# An antibody Fv against an Acinetobacter DUF551 protein

The target, a DUF551 domain-containing protein from Acinetobacter: MEWISVENCLPPVGIPLLLYGQLGFDHGPTQFEGQYSENRGFEGMWASASLVTHWMIRPENPVEKN

The starting Fv, numbered sequentially along each chain: VH: QVQLVQSGAEVKKPGSSVKVSCKASGGSSSNYAISWVRQAPGQGLEWMGGIIPSYGSLNYAQKFQGRVTITADESTSTAYMELSSLRSEDTAVYYCARSDLDLGDGYAFHIWGQGTMVTVSS VL: DIQMTQSPSTLSASVGDRVTITCRASQSISDYLAWYQQKPGKAPKLLIYKASSLESGVPSRFSGSGSGTEFTLTISSLQPDDFATYYCQQAQIAPFTFGGGTKVEIK

Co-folded model of the target and the binder:
């Protein structure tokens, strides 16, 4: 699965994502887990996020069951 | 109007474990976090960790890592916090608190349980 | 971890006074700051979220301001019901740390 630009497509609300952007207030872009919210945009898991440029659906755990 | 109701007070001996429940009642969204915050007598508030049940995401404060286990049962709308290897300094009121992750205010705690007193005495 | 420093630790004021409590974060938290009121034997109650937004049902005499590292809670005209301990909390990044509290005593 490839990174999707936020300029091309926004993800569904409330599902687990991998994000590329800023986690917290500063520093350059990084990858982190997060989600997309209707009225607030992108947020990291357990942290605020900003300047998110790319996303993808978070992969499921390795298949020992699927 | 979500309401959080916690299990009753506990008296425990040093070295044992305690498991506190936190049941949500009323309407709910699936995009929320349940945090556990404790307050020792005469002391301030201390975040211990939390769970986002819909994602199965956990976060533990480093101070409690290895001793705290947080779980949730979505079928009963109940979160649990288990603290092991109890010491006298673990005597505190333990609160569950809820953040709504769709509000965009980060992890402010809009709804609190009533608190569960855990007393650890020898 | 982000340290939250609250001041004063205790203050005494008369009914009708304007009361100001300050909170400083050890690094910027943008406006992800919450204020809570706690009375003895009770759970904390959210007053202000996102630095300045008033929680539903909270009297308008409470207001919050600030961003970055410095924040204030103001009670414009202190009422007898406002005797309590007040806590700030950074809500930006885990662990979600609290200030040490400010006990407001009413003369």

All structures and binding effects here, however plausible, were computed rather than measured.

## The heavy-chain H1 and H2 loops

The first step changed heavy tyrosine 55 to asparagine. The tyrosine, in CDR-H2, lay against target Ile15, Pro16, Gln35 and Met45 and hydrogen-bonded to Gln35. We'd expect this variant to bind more weakly than the parent sequence, the best design so far. It had no reliable placement, perhaps because the small, polar amide gave up nonpolar packing.

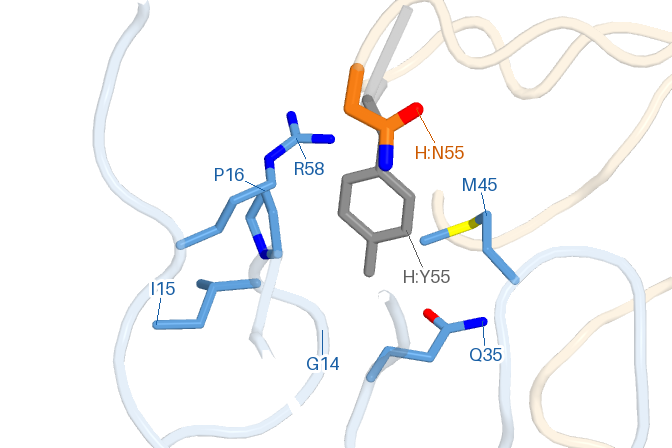
Heavy tyrosine 55 to asparagine, overlaid on the parent's pose near Ile15, Pro16, Gln35 and Met45, with the old side chain gray, the new orange and target residues blue. Dashes in these pictures mark polar contacts in a single prediction; a bond that most other predictions lack is treated as absent in the text.

Next, heavy asparagine 31, which hydrogen-bonded to target Gln35 from CDR-H1, went to tyrosine. The variant was predicted to associate about as readily as the parent sequence, which was retained. The ring rested on Gln35, apparently an even trade for the hydrogen bond.

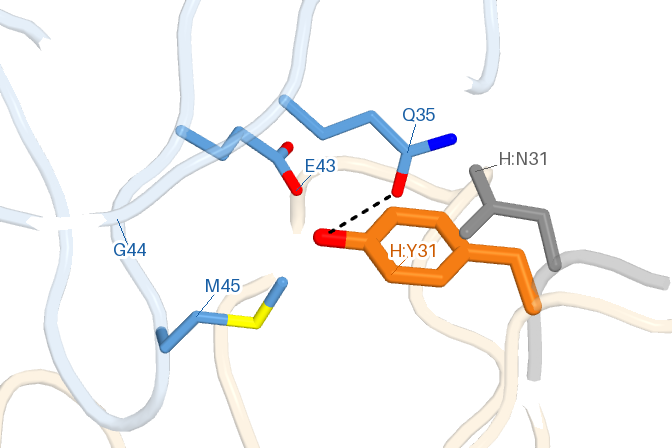
Heavy asparagine 31 to tyrosine, with target Gln35, Glu43 and Met45.

Four heavy mutations followed: asparagine 31 to alanine, serine 57 to valine, leucine 58 to phenylalanine and leucine 101 to arginine. Besides heavy Asn31's bond, the main contacts at stake were heavy Ser57's, which touched target Met45 and hydrogen-bonded to Trp46. Both leucines only grazed the target. This binder was modelled to bind less avidly than the parent sequence. Its position was uncertain; removing two hydrogen-bonding side chains may have contributed.

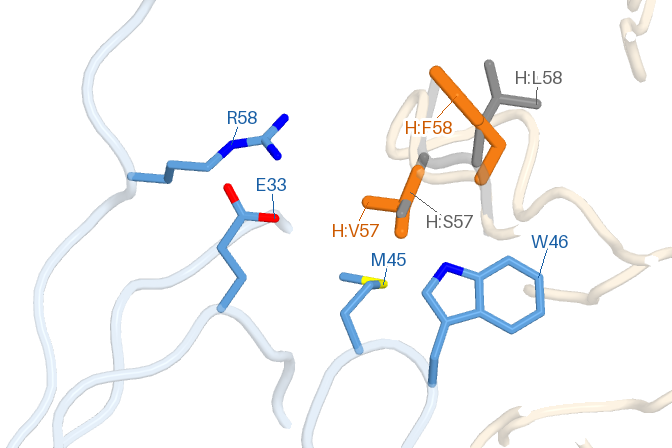
Heavy serine 57 to valine and leucine 58 to phenylalanine, overlaid on the parent's pose near target Met45 and Trp46.

## Around target Met45 and Trp46

The next step combined heavy isoleucine 52 to valine, tyrosine 55 to asparagine and tyrosine 107 to phenylalanine with light glutamine 92 to tyrosine. Heavy Ile52 lay on target Met45 and Trp46, heavy Tyr55 covered the Pro16 patch, heavy Tyr107 packed against Trp46 and bonded to its backbone, and light Gln92 hydrogen-bonded to Ser48. The variant showed reduced predicted binding, with no dependable pose. Asparagine at heavy 55 had already been unfavorable alone, so the others could not be judged.

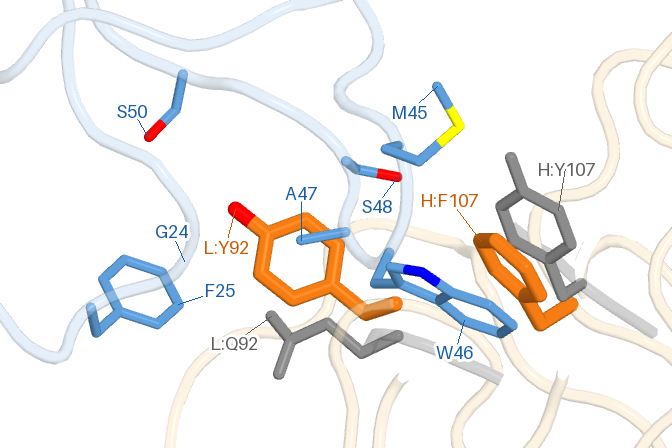
Light glutamine 92 to tyrosine and heavy tyrosine 107 to phenylalanine, with target Phe25, Trp46 and Ser48.

Then came heavy serine 57 to valine and asparagine 59 to aspartate, with light serine 30 to aspartate and alanine 94 to tyrosine. Light Ser30 had no lasting contact, but the other three met target Trp46, light Ala94 through a backbone hydrogen bond. Our model suggested that the set hindered recognition. No clear pose emerged, possibly because charge and bulk were introduced beside the tryptophan.

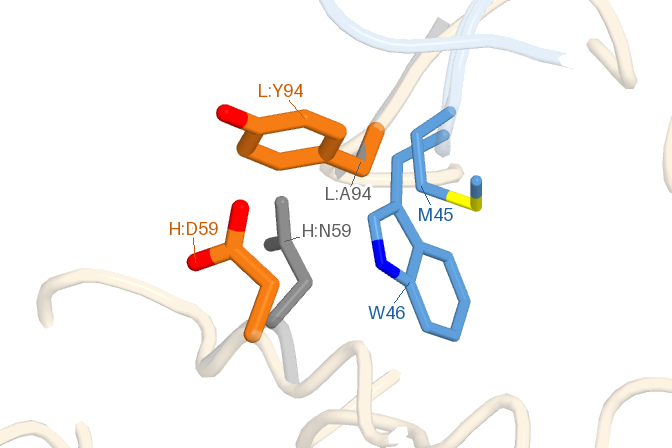
Light alanine 94 to tyrosine and heavy asparagine 59 to aspartate, overlaid on the parent's pose near target Met45 and Trp46.

Heavy isoleucine 52, resting on target Met45 and Trp46, was then changed to arginine. Put simply, this was predicted to make the binder stick more tightly, and the variant became the parent sequence. Arginine kept both contacts and added a hydrogen bond to the Met45 backbone. Heavy Tyr107 switched its bond to that backbone too, while heavy Asn31 lost Gln35 and heavy Trp47 lost Trp46. The gain probably came from pairing a greasy stem with a hydrogen-bonding tip.

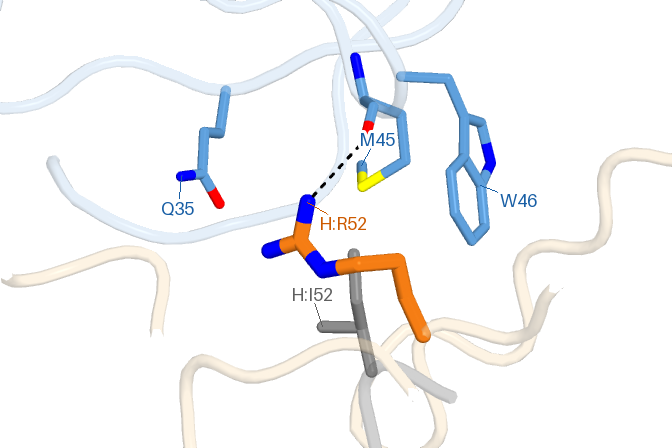
Heavy isoleucine 52 to arginine, with target Gln35, Met45 and Trp46.

In CDR-H3, heavy tyrosine 107 went to arginine. The tyrosine had packed against target Trp46 and Ala47 and bonded to the Met45 backbone. We'd expect stronger binding than the parent sequence's, and this mutation was carried forward. The arginine formed a salt bridge with target Glu43, bonded to the Gly44 and Ala47 backbones and still touched Ala47. The pose shifted, bringing heavy Tyr55 onto Arg58 and heavy Leu101 onto Gln35. A carboxylate beside accessible backbone oxygens likely suited a positive group with several hydrogen-bond donors.

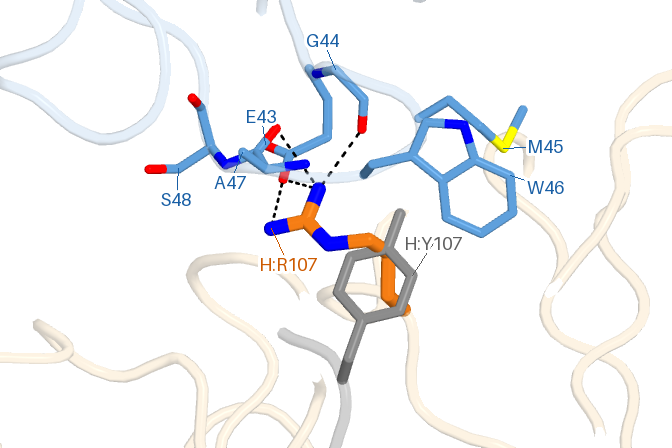
Heavy tyrosine 107 to arginine, with target Glu43, Gly44, Trp46 and Ala47.

The following step joined heavy isoleucine 51 to valine, arginine 52 to glutamine and serine 57 to proline with light phenylalanine 96 to tryptophan. Heavy Arg52 now paired with target Glu33 and lay on Met45. At target Trp46, heavy Ser57 made a hydrogen bond, light Phe96 packed and heavy Ile51 only brushed past. The variant was predicted to associate less readily than the parent sequence. The glutamine kept Met45 and bonded to Arg58, the proline touched Glu33 and Arg58, and the new tryptophan still met Trp46. Losing the salt bridge and the serine's bond plausibly outweighed these contacts.

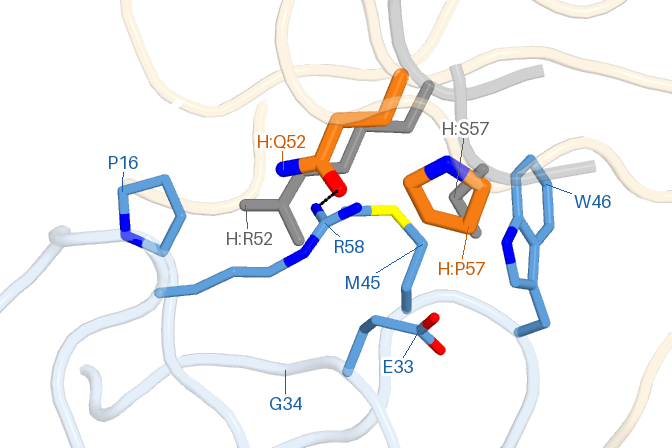
Heavy arginine 52 to glutamine and serine 57 to proline, with target Glu33, Met45, Trp46 and Arg58.

Another set took heavy arginine 52 to isoleucine, serine 54 to threonine and arginine 107 to tyrosine, and light glutamine 92 to histidine. The arginines had paired with target Glu33 and Glu43, heavy Ser54 skimmed Asn61, and light Gln92 met Phe25 and Ser48. This binder was modelled to bind far less avidly and could not be placed reliably. Undoing both earlier gains was the likeliest cause.

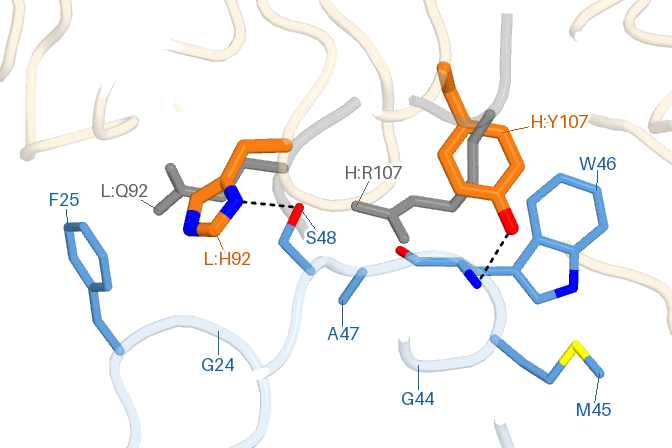
Light glutamine 92 to histidine and heavy arginine 107 to tyrosine, with target Phe25, Gly44, Ala47 and Ser48.

## Near target Gly14 and Arg40

Heavy glycine 104, whose backbone hydrogen-bonded to target Arg40, was changed to asparagine. The variant showed essentially unchanged predicted binding and was not kept. The new side chain leaned on Arg40, seemingly offsetting the lost bond.

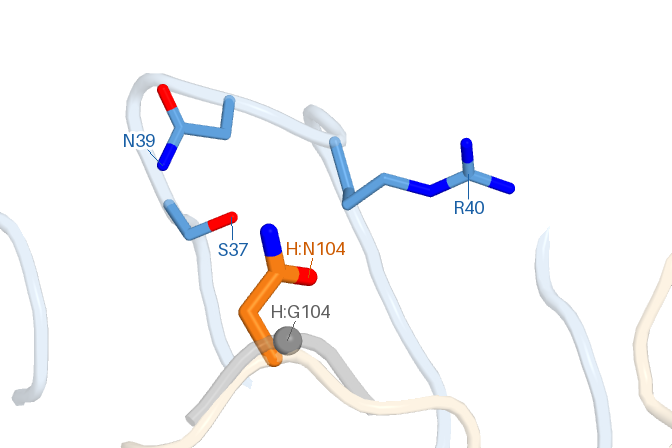
Heavy glycine 104 to asparagine, with target Ser37, Asn39 and Arg40.

Heavy asparagine 31, now bonded to target Gln35 and the Gly14 backbone, went to leucine. Our model suggested little effect on recognition, and the parent sequence stood. Leucine hardly reached either residue, while the heavy Leu101 backbone gained a bond to Arg40. As with tyrosine, the asparagine's hydrogen bonding looked dispensable.

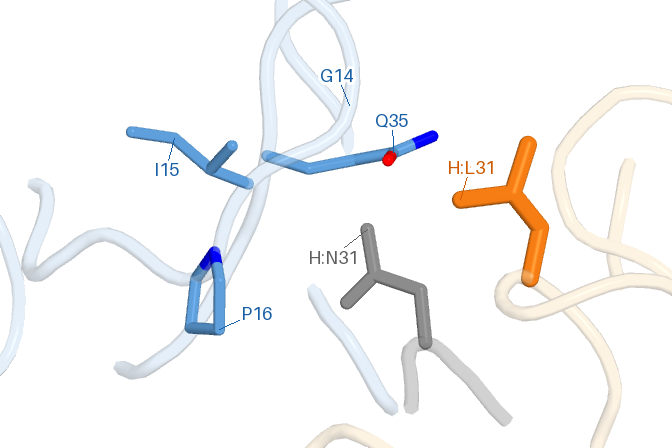
Heavy asparagine 31 to leucine, with target Gly14 and Gln35.

Heavy aspartate 102, in only glancing contact with target Gly14 and Gln35, became valine. In plain terms, the binder was predicted to hold on more tightly, and it became the parent sequence. Valine packed against target Val13 and Glu38 and made a backbone bond to Glu38. Heavy Leu103 gained backbone bonds to Asn39, and heavy Arg52 reached the Gly14 backbone, although a few contacts elsewhere lapsed. Replacing a negative charge with a nonpolar group probably let the loop settle beside Glu38.

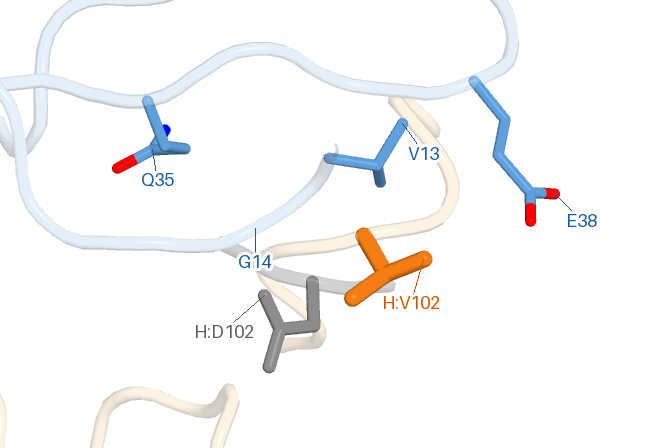
Heavy aspartate 102 to valine, with target Val13, Gly14 and Glu38.

Next came heavy glycine 50 to lysine, with light isoleucine 29 to phenylalanine, aspartate 31 to serine and alanine 94 to aspartate. Heavy Gly50 and light Ile29 just grazed target Trp46 and Phe25, respectively. Light Asp31 formed a salt bridge with Arg40, and light Ala94 bonded to the Trp46 backbone. We'd expect much weaker binding than the parent sequence's. No trustworthy pose resulted; removing a salt bridge and placing charges beside Trp46 were both plausible causes.

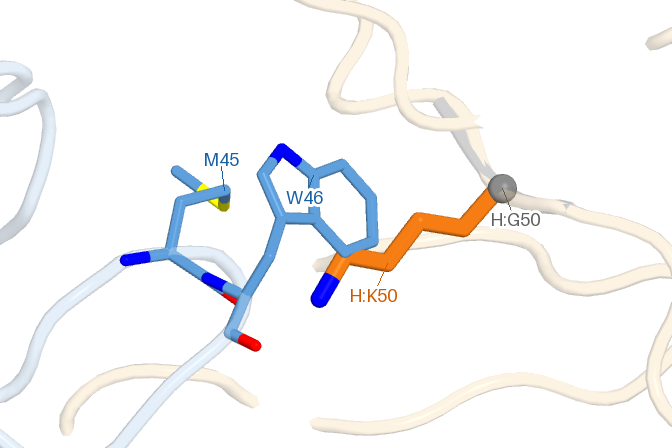
Heavy glycine 50 to lysine, overlaid on the parent's pose near target Met45 and Trp46.

Heavy arginine 52, bonded to the target Gly14 backbone and lying on Pro16 and Met45, then went to leucine. The variant was predicted to associate far less readily. Leucine retained only Met45, the CDR-H3 loop lost contacts with Glu38 and Asn39, and light Lys50 came near the like-charged Arg40. This single mutation suggested that nonpolar packing could not replace arginine's reach and polar tip.

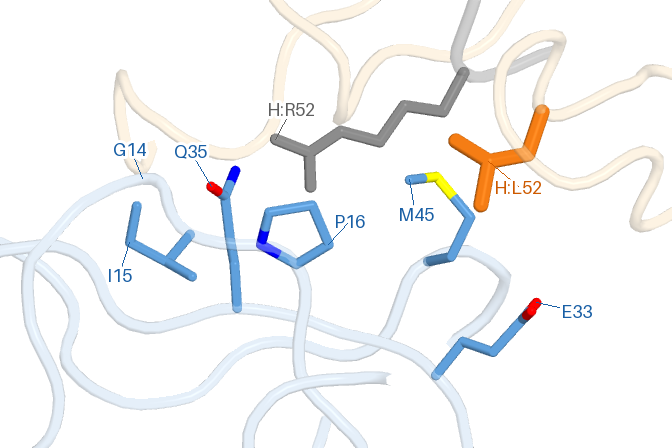
Heavy arginine 52 to leucine, with target Gly14, Pro16 and Met45.

## Across the heavy and light faces

One step combined heavy tyrosine 55 to threonine, serine 57 to threonine and asparagine 59 to isoleucine with light glutamine 92 to phenylalanine. Heavy Tyr55 touched target Pro16, Arg58 and Glu60, with a backbone bond to Asn61. Heavy Ser57 bonded to Glu33, heavy Asn59 lay on Trp46, and light Gln92 met Phe25 and bonded to Ser48. This binder was modelled to bind more avidly, and all four mutations were carried forward.

Heavy Thr55 kept its predecessor's contacts except Glu60, heavy Thr57 added packing on Glu33, and heavy Ile59 stayed on Trp46. Light Phe92 covered Gly24, Phe25 and Ser48, keeping the backbone bond, while light Ile2 and Gln27 also reached Phe25. Better nonpolar packing probably helped, but no mutation could be credited individually.

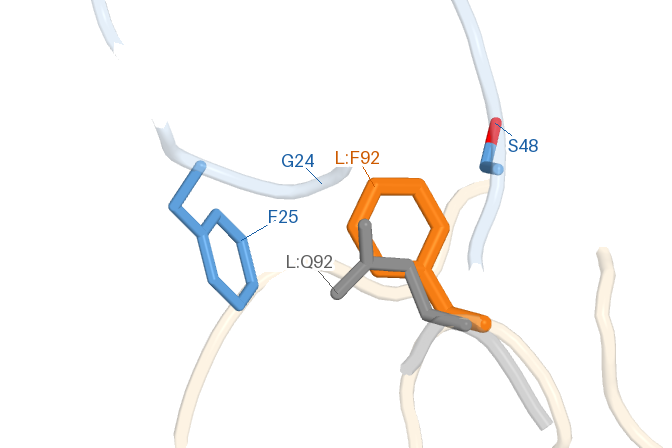
Light glutamine 92 to phenylalanine, with target Gly24, Phe25 and Ser48.

Heavy asparagine 31 to tryptophan and isoleucine 51 to phenylalanine were then paired with light glutamine 27 to arginine and tyrosine 32 to isoleucine. Heavy Asn31 touched target Gly14, heavy Ile51 grazed Trp46 and light Gln27 lay on Phe25. Light Tyr32 packed against Arg40, Glu43 and Ser48, hydrogen-bonding to the last two. The variant showed sharply reduced predicted binding. The tryptophan spread over Gly14, Ile15 and Pro16, but the pose shifted, heavy Arg52 left Gly14 and Pro16, and light Ile32 kept only Arg40. Those losses likely outweighed the added surface.

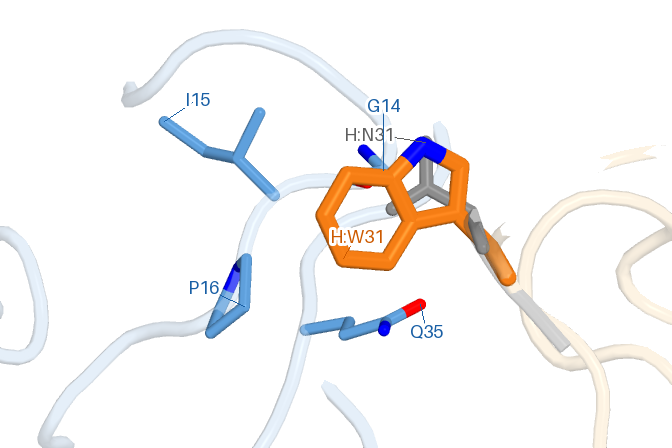
Heavy asparagine 31 to tryptophan, with target Gly14, Ile15 and Pro16.

A further heavy-chain step changed glycine 50 to methionine, isoleucine 51 to tryptophan, valine 102 to isoleucine and glycine 106 to glutamate. Heavy Val102 had engaged target Val13 and Glu38, whereas the others only skirted Trp46 or Arg40. Our model suggested that the set greatly hindered recognition. No credible pose remained to explain why, though enlarging four residues may have crowded the loops.

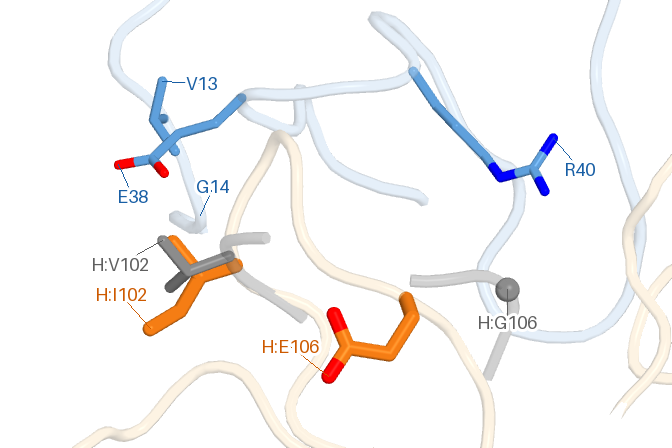
Heavy valine 102 to isoleucine and glycine 106 to glutamate, overlaid on the parent's pose near target Val13, Glu38 and Arg40.

## The whole interface

The best design carried heavy Arg52, Thr55, Thr57, Ile59, Val102 and Arg107 with light Phe92. It had a confidently modelled interface and was predicted to bind far better than the starting Fv.

Its sequence: VH: QVQLVQSGAEVKKPGSSVKVSCKASGGSSSNYAISWVRQAPGQGLEWMGGIRPSTGTLIYAQKFQGRVTITADESTSTAYMELSSLRSEDTAVYYCARSDLVLGDGRAFHIWGQGTMVTVSS VL: DIQMTQSPSTLSASVGDRVTITCRASQSISDYLAWYQQKPGKAPKLLIYKASSLESGVPSRFSGSGSGTEFTLTISSLQPDDFATYYCQQAFIAPFTFGGGTKVEIK

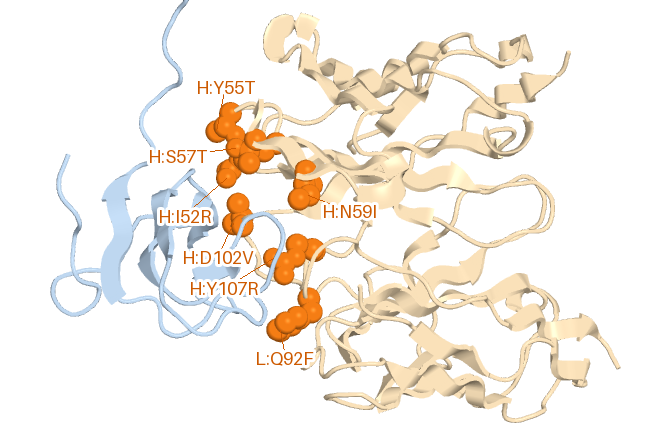
The final complex, with the target pale blue, the binder pale orange and side chains that differ from the start as orange spheres.

The predictions favored arginine at heavy 52, reaching the target's Gly14 backbone across Pro16 and Met45, and at heavy 107, pairing with Glu43. They also favored valine over aspartate at heavy 102, beside Val13 and Glu38. Each of these was supported by a single mutation.

The favored design surrounded target Trp46 with nonpolar heavy Ala33, heavy Ile59 and light Phe96, and bonded to its backbone through light Ala94. Light Phe92 covered Phe25, light Asp31 paired with Arg40, and light Tyr32 bonded to Glu43 and Ser48. Threonines at heavy 55 and 57 met Pro16 and Glu33, respectively. Heavy 31 and 104 appeared more forgiving.

The predictions argued against leucine at heavy 52 and, in the starting pose, asparagine at heavy 55. Less certainly, since these changes came only in groups, they discouraged bulk or charge at heavy 50 and light 94, and the loss of light Asp31 or Tyr32.